# Edits to a minibinder for MaoC family dehydratase

The target is a MaoC family dehydratase from Deltaproteobacteria bacterium.

Target sequence: MTWEIDRSAIGQWGPETTLRVEYGKIREFARAIKDDNPAFTGDDALVPPTFLMTVAHWTEGATSGGVRAVKLDMRRLLHGEQEFEYLKPIRAGDVLRIRSRTKDVFEKQGSRGGNMLFVLMESECRNQRDEVVAYSRNTLIMTEGTVKA

Starting binder, the first baseline: MSNLIAKGRFKVNGEVVDVDLEDITEEEMKEAVKRIRRIMGIKFSENQLRFVPYLASDDYREEGKIKFV

Predicted structure:
Amino acid sequence: MTWEIDRSAIGQWGPETTLRVEYGKIREFARAIKDDNPAFTGDDALVPPTFLMTVAHWTEGATSGGVRAVKLDMRRLLHGEQEFEYLKPIRAGDVLRIRSRTKDVFEKQGSRGGNMLFVLMESECRNQRDEVVAYSRNTLIMTEGTVKA
Amino acid sequence: MSNLIAKGRFKVNGEVVDVDLEDITEEEMKEAVKRIRRIMGIKFSENQLRFVPYLASDDYREEGKIKFV
Repeated sequence: MTWEIDRSAIGQWGPETTLRVEYGKIREFARAIKDDNPAFTGDDALVPPTFLMTVAHWTEGATSGGVRAVKLDMRRLLHGEQEFEYLKPIRAGDVLRIRSRTKDVFEKQGSRGGNMLFVLMESECRNQRDEVVAYSRNTLIMTEGTVKA
Repeated sequence: MSNLIAKGRFKVNGEVVDVDLEDITEEEMKEAVKRIRRIMGIKFSENQLRFVPYLASDDYREEGKIKFV
């Protein structure tokens, strides 16, 4: 199977958008997963460790620019890995400036399952002081056969 | 269901904790949480890790809600 890849898009940042880290977003997330650590409360509550996975939802996919290098077929898609890299704390009141890219695309030939396409996605988060505070990275895997729903 | 995350990675200032989330046992989960708490310097519930596969799933992307458990 030959994958359709726009290699000129690899490494290219998509449009930047902003996400206001409102205390209500932190509290809603923390309550939903039943993590009541006091660090996630108060005027300067910390962002929970996995909160960045909600970014696409809050920005309505505006930072999904990395998928432009590969047309994703959800019937063939697996999620392989999720990475969080924290450089500085993120707190209630911060304004995140977020941009995303397809960091890398590569194929691996499976011995029995056919060709697989690995798509490494990366989101960069800067705060209101233009400091990089975090990266969120995930690996998507496209398979030749459909995956079960 | 079919779109699960198999591995997680947390990086803080060069220190890395890798977690194999596929079929993780209770003991493995407790150990992973301890290691991640250590590099992040904050306490948090193991539910942070338990919800990672759901947060990556198509169900979450489509509905956008995390149900109380």

Both the complexes and the verdicts on binding here are computed, with a model judging predicted interfaces; nothing has been measured.

## N47->S

Is this binder improved by N47->S?

It appears not; binding is predicted to worsen, and the baseline stays as it is. N47 sits on the binder's second helix, where its side chain hydrogen-bonds to the backbone of the target's I33. The model finds no reliable placement for the variant, so S47's own contacts can't be read. Serine is polar too, but smaller, and it probably fails to replace that bond.

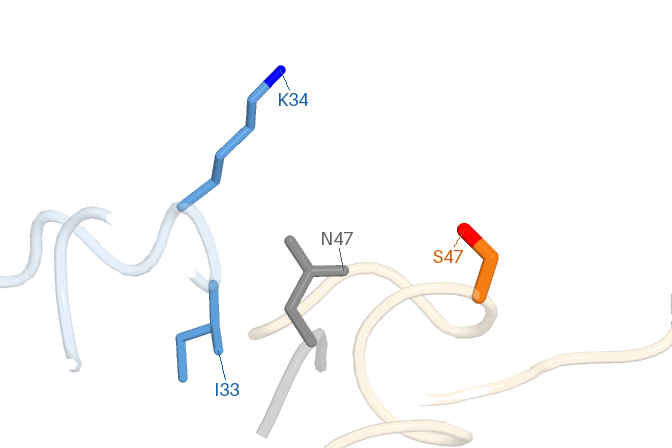
N47->S laid onto the earlier design's pose, with the old side chain gray, the new one orange and the target's I33 and K34 blue. Only one of the repeated predictions is pictured each time, with dashes for its possible hydrogen bonds; the text follows the consensus of the predictions, so the two can differ.

## Q48->F

How would Q48->F change the binder's engagement with the target?

It is predicted to weaken engagement, so Q48 is kept. This neighbouring helix residue lies against the target's I33 and P49, and its side chain hydrogen-bonds to D35 and to T50, including T50's backbone. Phenylalanine can still offer a greasy surface, but its side chain has no hydrogen-bonding group. Losing those polar links is the likely cost, though the variant's pose is too uncertain to confirm it.

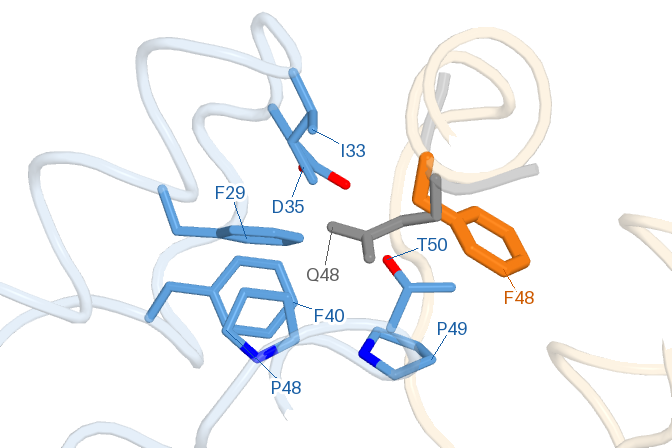
Close-up of Q48->F with the target's F29, I33, D35, F40, P48, P49 and T50.

## N47->Y

Categorise N47->Y: affinity-enhancing, affinity-reducing, or affinity-neutral.

Affinity-reducing, by prediction, and the baseline is unchanged. The bond at stake is again the one from N47's side chain to the backbone of the target's I33. Tyrosine keeps a polar group but places it on a much bulkier aromatic side chain. With serine also predicted to be worse, asparagine's particular size and polarity seem to matter here. No dependable pose shows where Y47 would go.

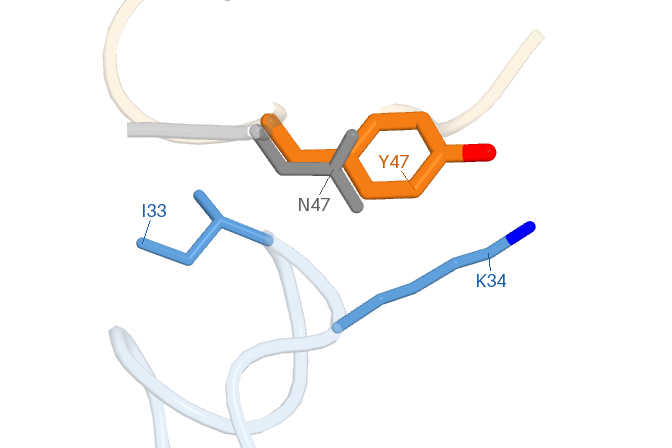
Close-up of N47->Y with the target's I33 and K34.

## Q48->L

I'd be much obliged if you could tell me whether Q48->L improves the affinity of this binder for the target.

No, affinity is predicted to drop, and by a large margin; Q48 remains. Leucine is close to glutamine in size and could in principle still cover the target's I33 and P49. What it can't do is hydrogen-bond through its side chain to D35 and T50, which is the probable reason for the loss. The model gives no firm view of the new contacts.

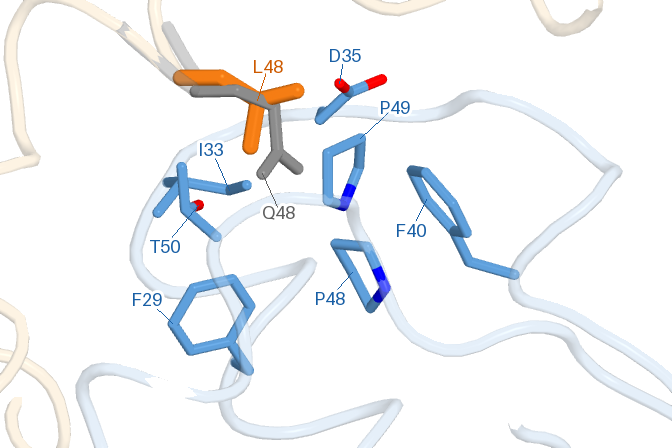
Close-up of Q48->L with the target's F29, I33, D35, F40, P48, P49 and T50.

## L55->I

Does L55->I impair binding of this binder to the target?

Yes, binding is predicted to be impaired, and the edit is dropped. L55, further along the second helix, nestles against the target's F29 and M53, a nonpolar patch. Isoleucine is equally greasy and the same size, so hydrophobicity alone can't account for the result. The different branching of the side chain may suit the patch less well, but the variant's contacts are unresolved.

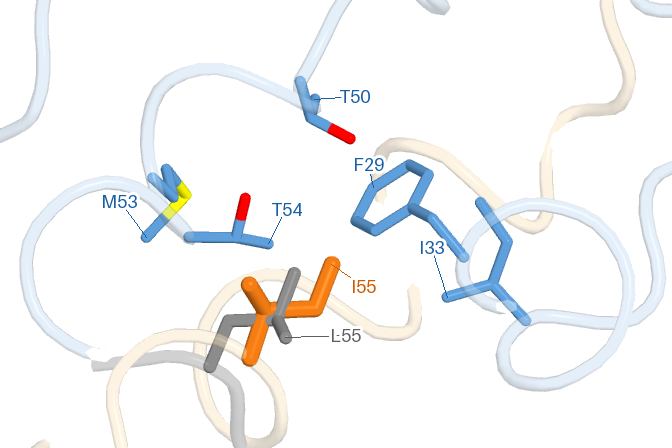
Close-up of L55->I with the target's F29, I33, T50, M53 and T54.

## I5->F

Predict the outcome of I5->F on complex formation with the target.

Complex formation is predicted to be favoured, and the variant becomes the new baseline. I5 is in the loop leading into the binder's first strand, where it rests on the target's H79, E81 and Q82. F5 keeps all three contacts and adds G80. The larger aromatic side chain probably covers more of this target strand.

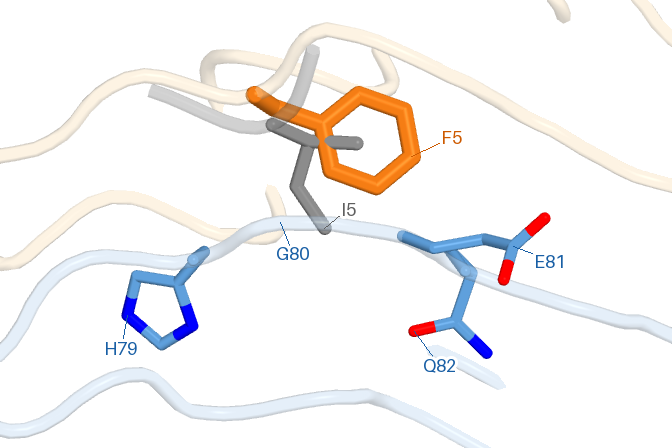
Close-up of I5->F with the target's H79, G80, E81 and Q82.

## N3->Y

Is this binder improved by N3->Y?

It appears not; binding is predicted to worsen, and the baseline carrying F5 stands. N3, in the same leading loop, touches the target's H79, and Y3 still does. The binder's L4 even gains a contact with the target's L78. The contacts therefore don't explain the decline: a bigger aromatic residue and an extra neighbour contact are no guarantee of tighter predicted binding.

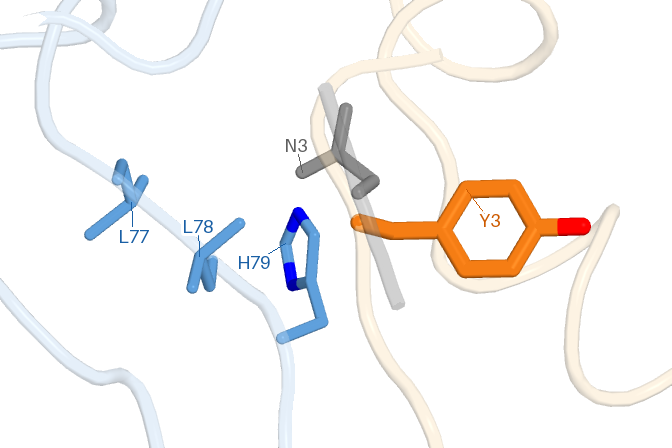
Close-up of N3->Y with the target's L77, L78 and H79.

## F10->V

How would F10->V change the binder's engagement with the target?

It is predicted to weaken engagement severely, so F10 stays. On the first strand, F10 presses its aromatic ring against the target's P49 and F84. Valine is nonpolar as well, but much smaller and not aromatic, so it probably leaves part of that surface uncovered. The model can't place the variant confidently enough to show what remains.

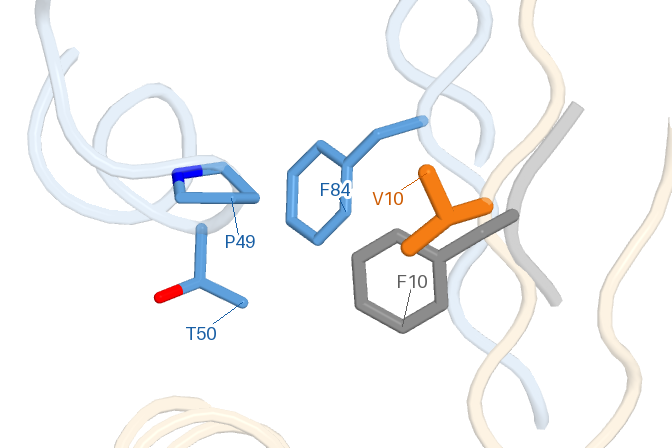
Close-up of F10->V with the target's P49, T50 and F84.

## V12->Q

Categorise V12->Q: affinity-enhancing, affinity-reducing, or affinity-neutral.

Affinity-reducing, with a large predicted loss; the baseline keeps V12. This residue lies near the end of the first strand and makes only marginal contact with the target's Y86. Glutamine puts a polar side chain where a nonpolar one was, which may be unwelcome beside an aromatic residue. So slight a contact hardly accounts for so large a fall, and the variant's pose is unsettled.

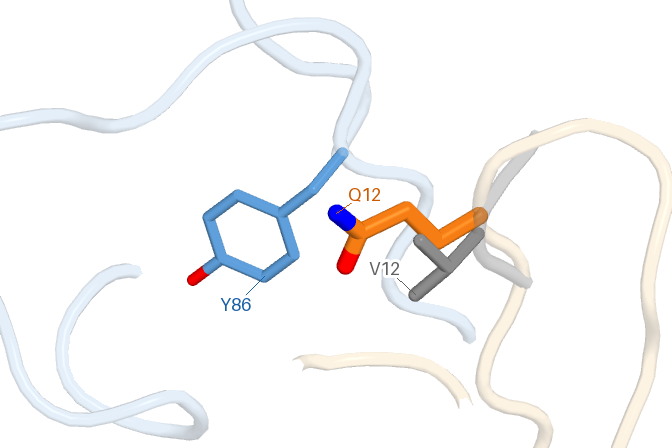
Close-up of V12->Q with the target's Y86.

## K11->S

I'd be much obliged if you could tell me whether K11->S improves the affinity of this binder for the target.

No, affinity is predicted to drop, and K11 is retained. K11 pairs backbone to backbone with the target's F84 and Y86, while also lying against E85. S11 keeps every one of these contacts. What disappears is the lysine's positive charge and length beside the negatively charged E85, a plausible reason for the loss.

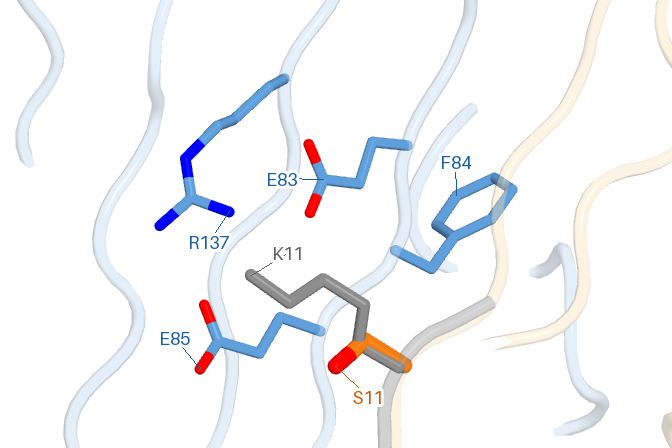
Close-up of K11->S with the target's E83, F84, E85 and R137.

## Q48->D

Does Q48->D impair binding of this binder to the target?

Yes, binding is predicted to be badly impaired, and the baseline still holds Q48. Aspartate is polar, unlike phenylalanine and leucine, yet it is shorter than glutamine and negatively charged. The glutamine hydrogen-bonds to the target's D35, also negative, so repulsion is a likely problem. That remains an inference, since the variant's contacts can't be trusted.

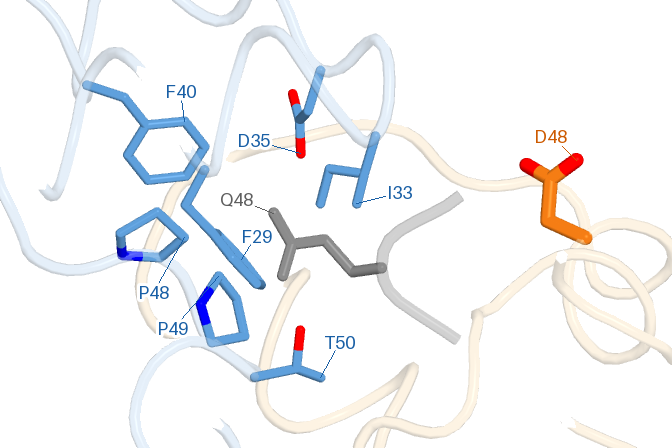
Q48->D laid onto the earlier design's pose, with the target's F29, I33, D35, F40, P48, P49 and T50.

## M1->F

Predict the outcome of M1->F on complex formation with the target.

Complex formation is predicted to be strongly disfavoured, so M1 stays. At the very start of the binder, M1 only grazes the target's L78, V147, K148 and A149. Phenylalanine is nonpolar too, but rigid and aromatic. Nothing in these faint contacts explains a loss of this size, and no convincing pose of the variant is available to help.

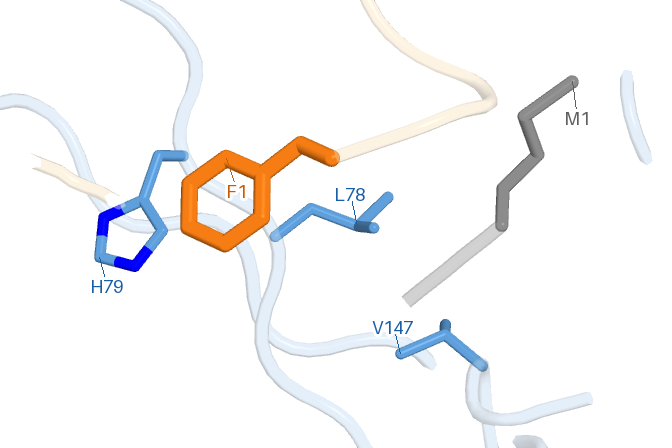
M1->F laid onto the earlier design's pose, with the target's L78, H79 and V147.

## I42->Y

Is this binder improved by I42->Y?

It appears so: binding is predicted to strengthen, and Y42 joins F5 in the baseline. I42 is in the loop before the second helix, against the target's F40 and P49. Y42 keeps both, adds L46, and its side chain hydrogen-bonds to the backbone of V47. An aromatic ring with a polar group probably suits this mostly greasy pocket edge better than isoleucine. The binder's V52 also picks up the target's Q82.

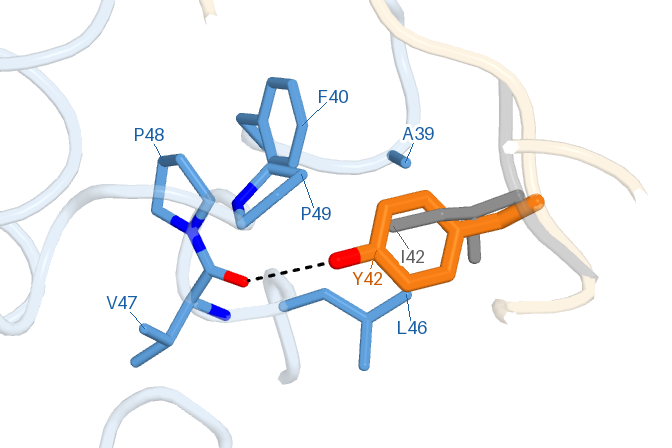
Close-up of I42->Y with the target's A39, F40, L46, V47, P48 and P49.

## Q48->E

How would Q48->E change the binder's engagement with the target?

It is predicted to weaken engagement greatly, and the edit is not carried forward. E48 is nearly the same size as glutamine and still lies against the target's I33 and P49, now with P48 as well. But the hydrogen bonds to D35 and T50 are gone, and its negative charge sits close to D35's, so repulsion is the likely trouble. Elsewhere, the binder's V52 loses Q82 and its I66 loses F29.

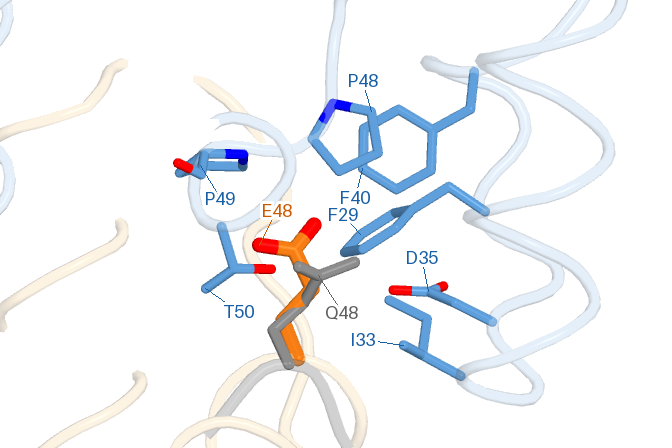
Close-up of Q48->E with the target's F29, I33, D35, F40, P48, P49 and T50.

## A6->L

Categorise A6->L: affinity-enhancing, affinity-reducing, or affinity-neutral.

Affinity-neutral, by prediction, and the baseline keeps A6. This loop residue has only a glancing contact with the target's G80. L6 is larger, yet merely brushes H79 and G80. The added nonpolar bulk seems to find little to cover.

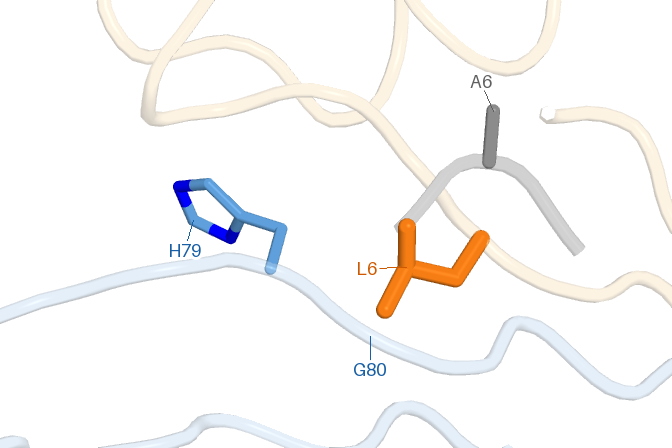
Close-up of A6->L with the target's H79 and G80.

## M40->L

I'd be much obliged if you could tell me whether M40->L improves the affinity of this binder for the target.

No, affinity is predicted to hold steady, and M40 is kept. At the first helix, M40 lies against the target's Y86; L40 does the same and also reaches P49. Against that gain, the binder's F10 loses T50, and Y42 loses its hydrogen bond to V47's backbone. These changes may offset one another.

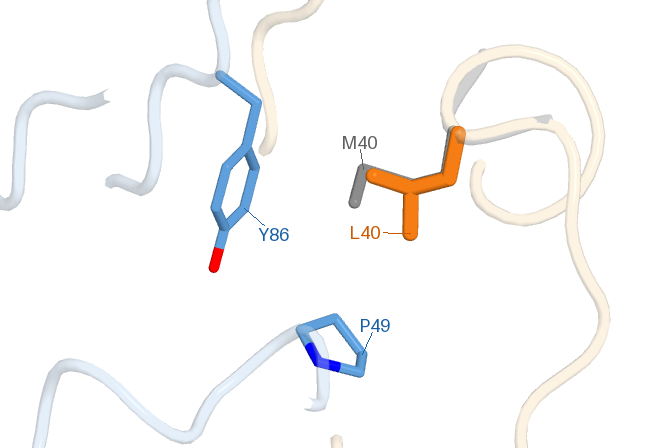
Close-up of M40->L with the target's P49 and Y86.

## G8->A

Does G8->A impair binding of this binder to the target?

No, it is predicted to improve binding, and A8 enters the baseline. G8, on the first strand, barely meets the target's Q82, and A8 does no more. The changes appear elsewhere: the binder's M1 settles against V147, and Y60's backbone hydrogen-bonds to H57. How one small methyl group would bring these about isn't clear from the contacts.

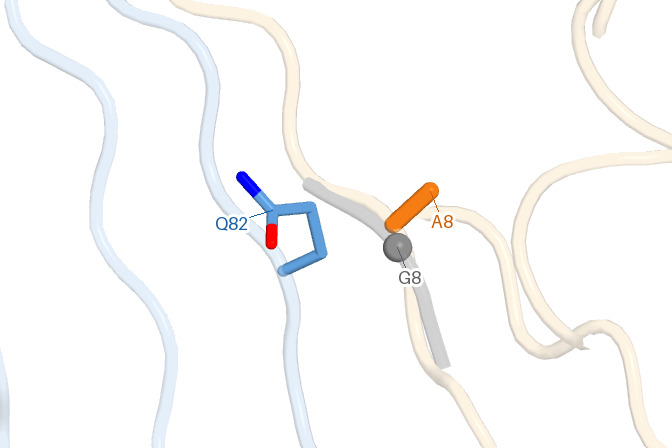
Close-up of G8->A with the target's Q82.

## The resulting design

Which design is the overall best? It is the last baseline, carrying I5->F/I42->Y/G8->A, and it is predicted to bind far better than the starting binder.

Final sequence: MSNLFAKARFKVNGEVVDVDLEDITEEEMKEAVKRIRRIMGYKFSENQLRFVPYLASDDYREEGKIKFV

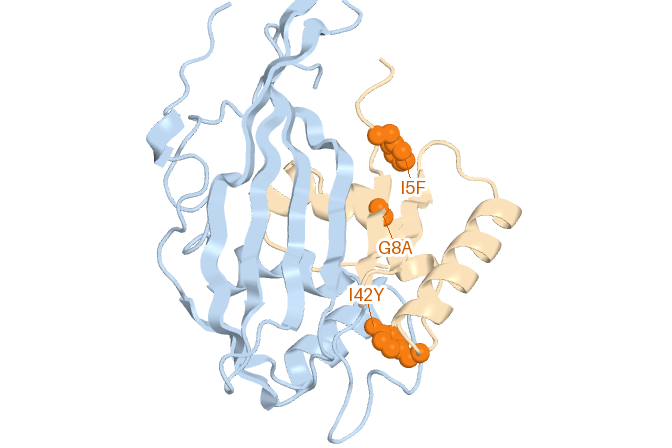
The whole final complex, with the target pale blue, the binder pale orange and the side chains that differ from the start shown as orange spheres.

## What this target wants from a binder

Which positions carry the interface, and what do they need? The predictions favor a first strand that pairs by its backbone with the target's strand around Q82 to Y86. Among its side chains, F10 covers P49 and F84, where valine is much worse. The target's E81, E83 and E85 make positive charge sensible: in the final model R9 forms salt bridges with E81 and E83, and replacing K11 with serine costs affinity.

On the second helix, the predictions favor asparagine at 47 and glutamine at 48. Both hydrogen-bond through their side chains, and no replacement tried at either place does as well. L55 meets a greasy patch where even isoleucine falls short.

In the loops, aromatic side chains are favored at 5 and 42, with tyrosine at 42 adding a polar link to V47's backbone. Alanine is favored over glycine at 8, for reasons the contacts leave open.

What should be avoided? Above all, negative charge near the target's D35, and purely greasy side chains at 48. Nor is extra bulk a general remedy: it is predicted to hurt at 1 and 3 and to bring nothing at 6. Swapping methionine for leucine at 40 is tolerated, while V12 is best left nonpolar, on the evidence of a single edit.